Target, Mycoredoxin 1 from Actinomycetes: MSNEQHVTIYAADWCPFCQRLRKALDRTETPYALVDVEADEQASEWVKSVNNGDRIVPTVKYSDGTTATNPAASEVRRKLEELQG

Starting binder: GPEDFEDLELTEEDRRFLDAFTAVLAAIDDLEEGEASPEALARAMRELAEIAKHFDGRAFYDRVRRHHESDMADEAAEAFEKILREARRFLDEN

Predicted structure:
């Protein structure tokens, strides 16, 4: 089972905070899947649905169905450890 | 209008700004974690300030936000504004 199934980052290329999160996670080799909200209308609508109608990036979806809006990389790493058991 | 998803392409100048801005954010994170030197942050800020001479980062953010009906979280937007202001201050002093 791929580690990317635990953490999915909804992001956009124009957002420096998306790049910041990705670089920090890449540095620690933290696995994640990436979805470009500019290229995926369903993803865009999902992001709005968890942010009170606003398409806020980055937004993270975890495999347990919870979400985080603009989380710190340490928060993501901690959550991933919990999900991996 | 708000339906014009496909009109926005990042220019080479846009991407240079994003790379420089991201480097400042990363340097700040590294300082807060005790991993970097103040010299590394100053170097990143100098690079951003040089780009800001000829690139309006606020106009860029307004353009992409308006075009995509998207936003950064409130705390991120505040940090974005503060960093742009500090880059301008760098230009005035150097």
């Amino acid at each position: 089972m791929s580690n990317e199934q635990h953490v999915t980052i909804y992001a956009a290329d124009w957002c420096p905070f998306c790049q910041r999160l990705r670089k920090a996670l890449d540095r620690t080799e933290t696995p994640y899947a990436l979805v470009d909200v500019e290229a995926d209308e369903q993803a865009s609508e999902w992001v709005k649905s968890v942010n009170n109608g606003d398409r806020i990036v980055p937004t993270v979806k975890y495999s347990d169905g919870t979400t985080a809006t603009n989380p710190a990389a340490s928060e993501v790493r901690r959550k991933l450890e919990e999900l991996q058991g | 209008g708000p339906e014009d998803f496909e009109d926005l392409e990042l220019t080479e100048e846009d991407r240079r700004f994003l790379d420089a801005f991201t480097a400042v954010l990363a340097a700040i994170d590294d300082l807060e974690e005790g991993e970097a030197s103040p010299e590394a942050l100053a170097r990143a800020m100098r690079e951003l300030a040089e780009i800001a001479k000829h690139f309006d980062g606020r106009a860029f953010y307004d353009r992409v936000r308006r075009h995509h009906e998207s936003d950064m979280a409130d705390e991120a937007a505040e940090a974005f504004e503060k960093i742009l202001r500090e880059a301008r201050r760098f230009l005035d002093e150097n």

The binder's helix 1 lies against a target helix bearing P16, F17, Q19, R20, K23 and R27. Helices 3 and 4 and the binder's loops reach target loop residues D13, W14, E38, R55 and V57, and helix 4 also covers F17. Structures and binding changes all come from computational prediction, not measurement. Every mutation is in the binder, and each candidate is compared with the template, the best design so far.

## Candidate 1

F21L and L25Y change helix 1 residues that both touch target P16, with L25 also meeting F17 and R20. A73I enlarges a helix 4 residue grazing target I56 and N70. The trio seems to diminish predicted affinity sharply and is dropped. No reliable binding arrangement emerges; tyrosine may crowd the site, but blame cannot be assigned.

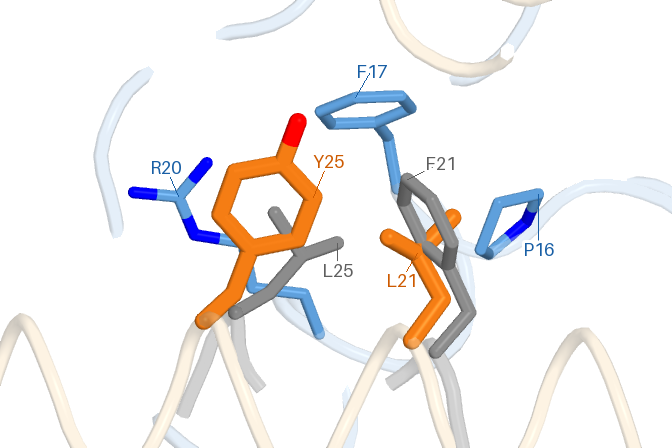
L25Y and F21L overlaid on the template pose near P16, F17 and R20, with old side chains gray, new ones orange and target residues blue. Only one of the repeated predictions is pictured each time, with dashes for its possible hydrogen bonds; a bond that most other predictions lack is treated as absent in the text.

## Candidate 2

A76R replaces a helix 4 alanine resting on target F17. Checked in silico, it looks like a major downgrade and is discarded. The model cannot place this binder with confidence. A long, charged side chain probably does not fit where a methyl group meets the ring.

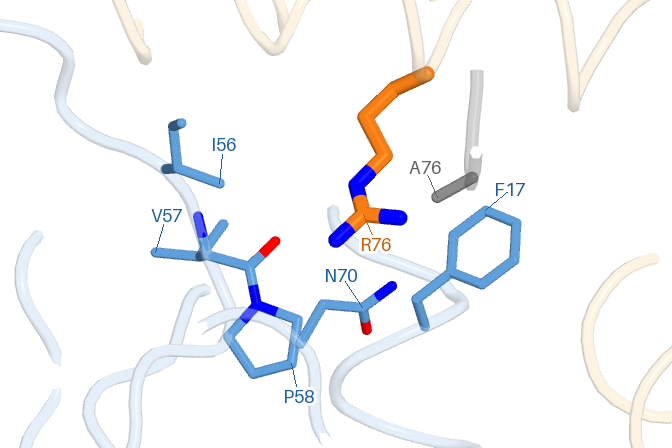
A76R overlaid on the template pose near target F17, I56, V57 and N70.

## Candidate 3

R15M removes a helix 1 charge that only brushes target D13. In silico, affinity is on par with the template, which stays. M15 makes no lasting contact and the pose shifts, suggesting the arginine contributes little.

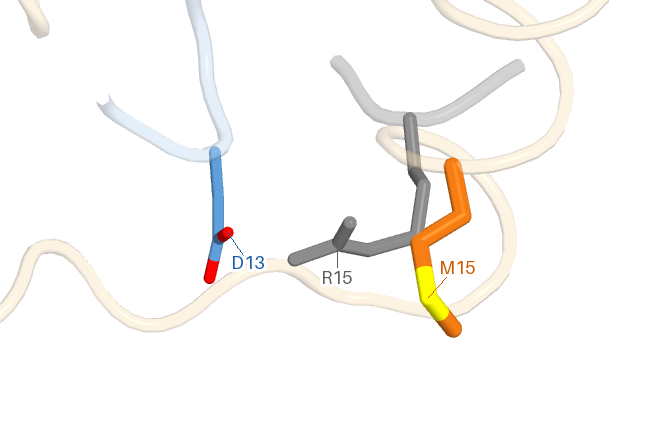
R15M beside target D13.

## Candidate 4

F5Y adds a hydroxyl to a loop residue with no stable target contact. It seems to enhance predicted affinity and becomes the template. Y5 also stays clear of the target, while binder S70 switches its hydrogen bonding from target R55 to W14 and E38. The contacts do not explain the gain.

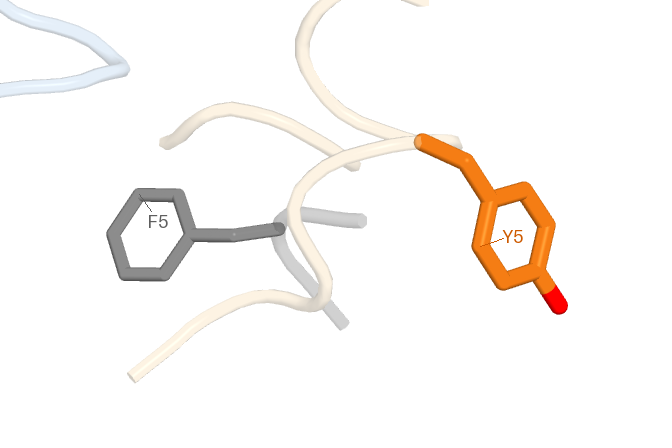
F5Y, with the old binder overlaid on the new pose and no target residue near enough to draw.

## Candidate 5

D4L changes a loop residue away from the interface. In helix 4, D71S replaces a residue bonding backbone to backbone with target R55 and V57, M72S one touching W14, C15 and F17, and E75Q one hydrogen-bonded to N70. Checked in silico, the set looks like an upgrade, and all four carry forward.

S71 hydrogen-bonds to target D54, S72 bonds to the V57 backbone, and Q75 lies against F17; L4 remains out of contact. Small polar residues may suit this target loop, and losing an acid near D54 may ease repulsion, though no mutation is isolated.

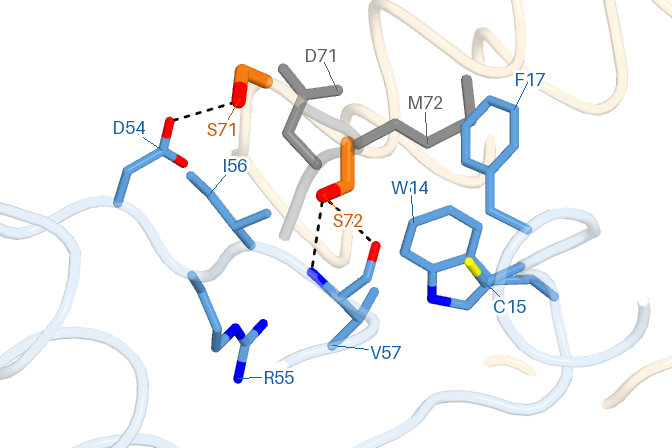
M72S and D71S near target W14, F17, D54 and V57.

## Candidate 6

In helix 1, D19S changes a noncontacting residue, F21N removes the ring on target P16, and D29G removes a salt bridge to R20. In silico, affinity falls far below the template, which is retained. The pose moves, and none of the new residues holds a contact. Losing both nonpolar packing and a charge pair is a plausible cause, and glycine may also loosen the helix.

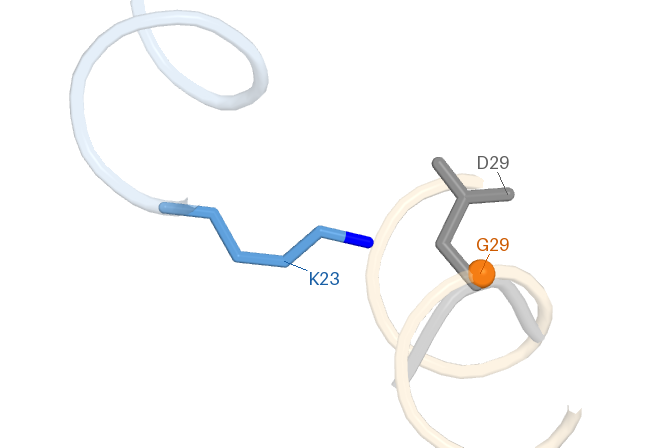
D29G near target K23, with the old binder overlaid on the new pose.

## Candidate 7

L18F and F21E alter helix 1 contacts with target W14 and P16, respectively, and A23T changes a noncontacting neighbor. Y61F removes a helix 3 hydrogen bond to the target's W14 backbone. The combination seems to cut predicted affinity severely and is dropped. The model finds no dependable pose. Burying a charge against P16 is one suspect, and extra bulk at 18 another.

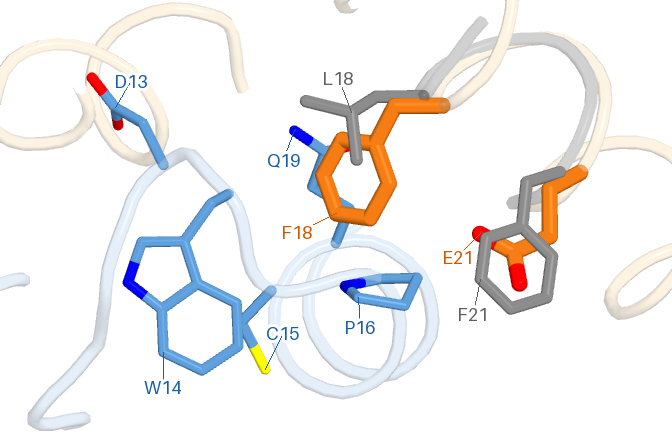
L18F and F21E overlaid on the template pose near target W14 and P16.

## Candidate 8

T22V replaces a helix 1 residue touching target Q19, R20 and K23. Y61F again removes the bond to W14, and E69G trims a loop residue without stable contacts. Checked in silico, this looks like an upgrade and becomes the template.

V22 and F61 both reach target P16, V22 keeps Q19 and K23, and G69 skims D54. Trading hydroxyls for nonpolar surface around the proline may help, although credit belongs to the group. Y61F alone is now an unlikely explanation for candidate 7.

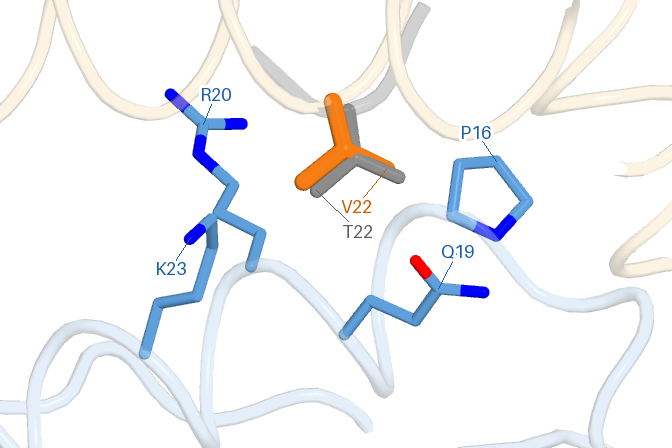
T22V among target P16, Q19, R20 and K23.

## Candidate 9

D29W replaces the salt bridge to target R20, and E35W a loop contact with R27. S72M replaces the serine touching W14 and bonding to V57, and Q75K alters a contact with F17. In silico, affinity declines relative to the template, so none is kept.

W29 spreads over target R20, L21, A72 and A73, and M72 meets F17, I56 and N70. W35 loses contact and K75 only grazes F17. The added packing apparently fails to repay the lost polar bonds.

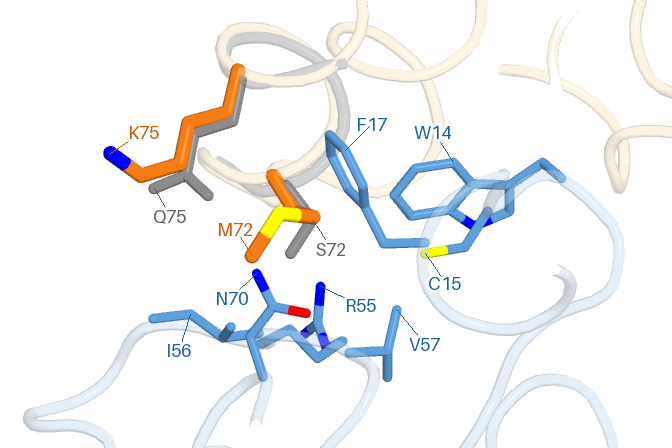
S72M and Q75K near target W14, F17, V57 and N70.

## Candidate 10

A26L enlarges a helix 1 residue brushing target K23, and D30L removes a salt bridge to R27. H68S shrinks a helix 3 residue touching W14 and bonding to E38 and the R55 backbone. E86L lies off the interface. The set seems to leave predicted affinity intact and is not adopted.

L26 rests on target K23 and A24, L30 on R27, and S68 on W14. Binder H67 takes over the bond to E38, which may offset the loss of H68.

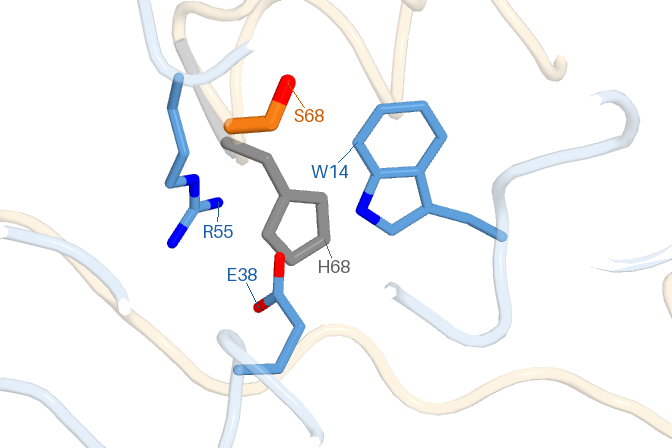
H68S near target W14, E38 and R55.

## Candidate 11

V22T restores a hydroxyl at the contact with target P16, Q19 and K23. S71E replaces the serine bonded to D54, and Q75Y enlarges the residue on F17. Checked in silico, this looks like a downgrade and is set aside.

T22 retains only target Q19, while Y75 stays on F17. E71 bonds to the R55 backbone but brings its negative charge close to D54. Repulsion and thinner packing could both contribute.

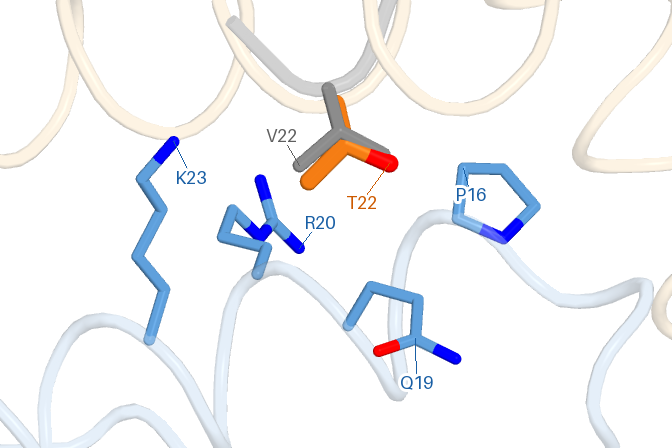
V22T among target P16, Q19, R20 and K23.

## Candidate 12

D29E lengthens the acid paired with target R20. G69D and S71K change residues that, respectively, skim and hydrogen-bond to D54. In silico, affinity drops relative to the template, which stands.

E29 keeps its salt bridge, K71 forms one with target D54, and both D69 and K71 make backbone hydrogen bonds with R55. Yet binder V22, H68 and S70 lose packing. Larger residues at this turn may displace their neighbors even when charges are complementary.

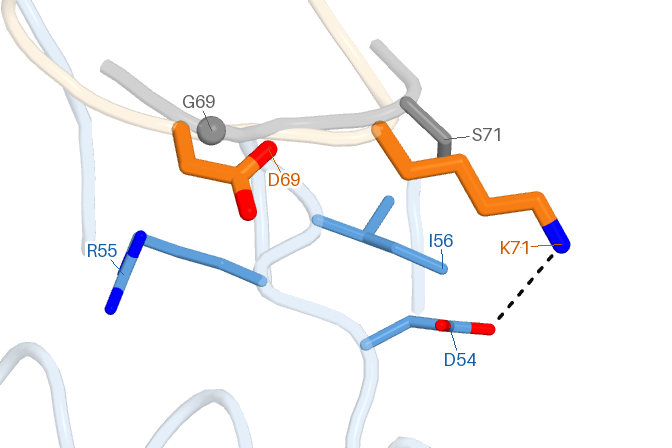
S71K and G69D beside target D54, R55 and I56.

## Candidate 13

D7R reverses the charge of a noncontacting loop residue. D30L and H68S return, again replacing the partner of target R27 and the histidine on W14, E38 and R55. The trio seems to enhance predicted affinity and becomes the template.

R7 forms salt bridges with target D13 and D36 and lies against E38, which binder L8 and H67 now hydrogen-bond. L30 rests on R27, and S68 keeps W14 and the R55 backbone. A positive charge in this acidic patch is the likeliest benefit, although the comparison with candidate 10 is blurred by its A26L and E86L.

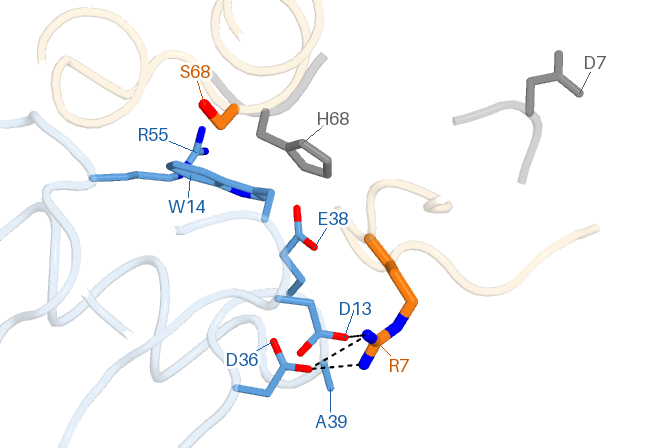
H68S and D7R near target D13, W14, D36, E38 and R55.

## Candidate 14

F21V shrinks the residue on target P16, F60Y alters a helix 3 ring grazing W14, and A79V enlarges a helix 4 contact with F17. Checked in silico, this looks like a wash, and the template is unchanged.

V21 and V79 keep their partners, and Y60 bonds to the target's W14 backbone. A ring at 21 therefore appears dispensable in this setting.

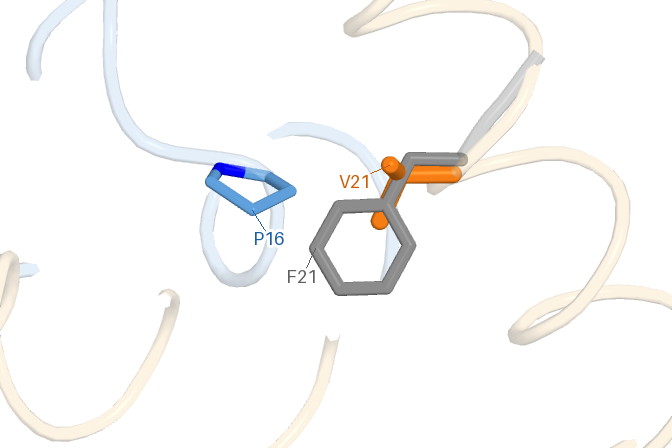
F21V against target P16.

## Candidate 15

Y5P replaces a loop residue now brushing target E38 and A39, while L48F and I51V change helix 2, away from the target. In silico, affinity matches the template, so none carries forward. P5 meets target E38 and E41, but binder S70 and S72 slip off W14, perhaps canceling any benefit.

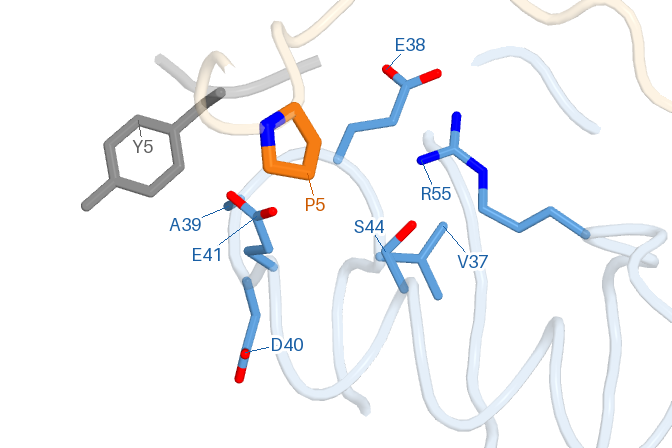
Y5P near target E38, A39 and E41.

## Candidate 16

R7K swaps the residue paired with target D13 and D36 and touching E38. It seems to leave predicted affinity intact, and R7 stays. Lysine reproduces these contacts, suggesting that positive charge matters more than arginine's particular shape.

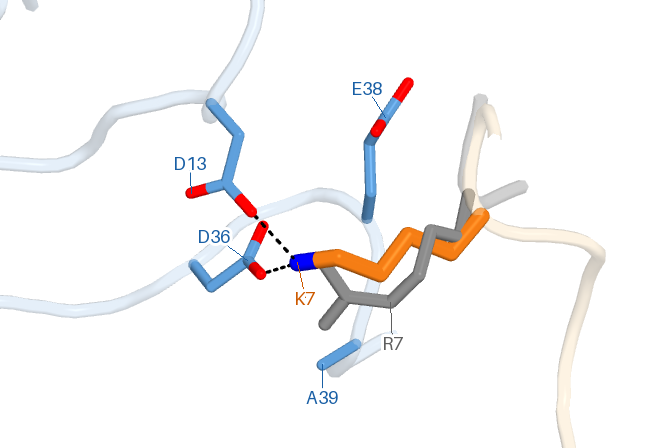
R7K among target D13, D36 and E38.

## What the predictions favor

The best design is candidate 13: GPELYERLELTEEDRRFLDAFVAVLAAIDLLEEGEASPEALARAMRELAEIAKHFDGRAFFDRVRRHSGSSSADQAAEAFEKILREARRFLDEN

It carries D4L, F5Y, D7R, T22V, D30L, Y61F, H68S, E69G, D71S, M72S and E75Q. Its modeled interface is confident and its predicted binding far better than the start's.

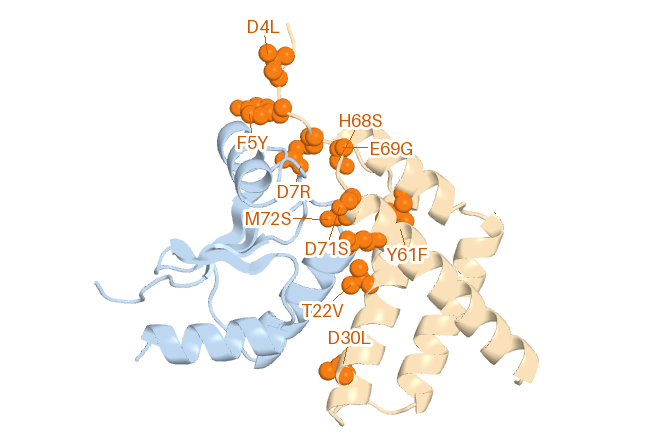
The final complex, with the target pale blue, the binder pale orange and side chains that differ from the start as orange spheres.

The predictions favor nonpolar cover for the target's exposed rings: binder L8, L10, L18 and V64 on W14; F21, V22 and F61 on P16; and small residues at 76 and 79 on F17, alongside Q75. They also favor arginine or lysine at binder position 7, facing target D13 and D36. Binder D29 and E33 pair with target R20 and R27, while H67 bonds to E38. Serines at 68 and 70 to 72 supply compact hydrogen bonding along the target's D54 to V57 loop.

The clearest thing to avoid is arginine at binder position 76. Polar residues at 21, tyrosine at 25, replacements for D29 and long charged residues at 71 also accompany predicted losses, but only in combinations, so those cautions are less certain.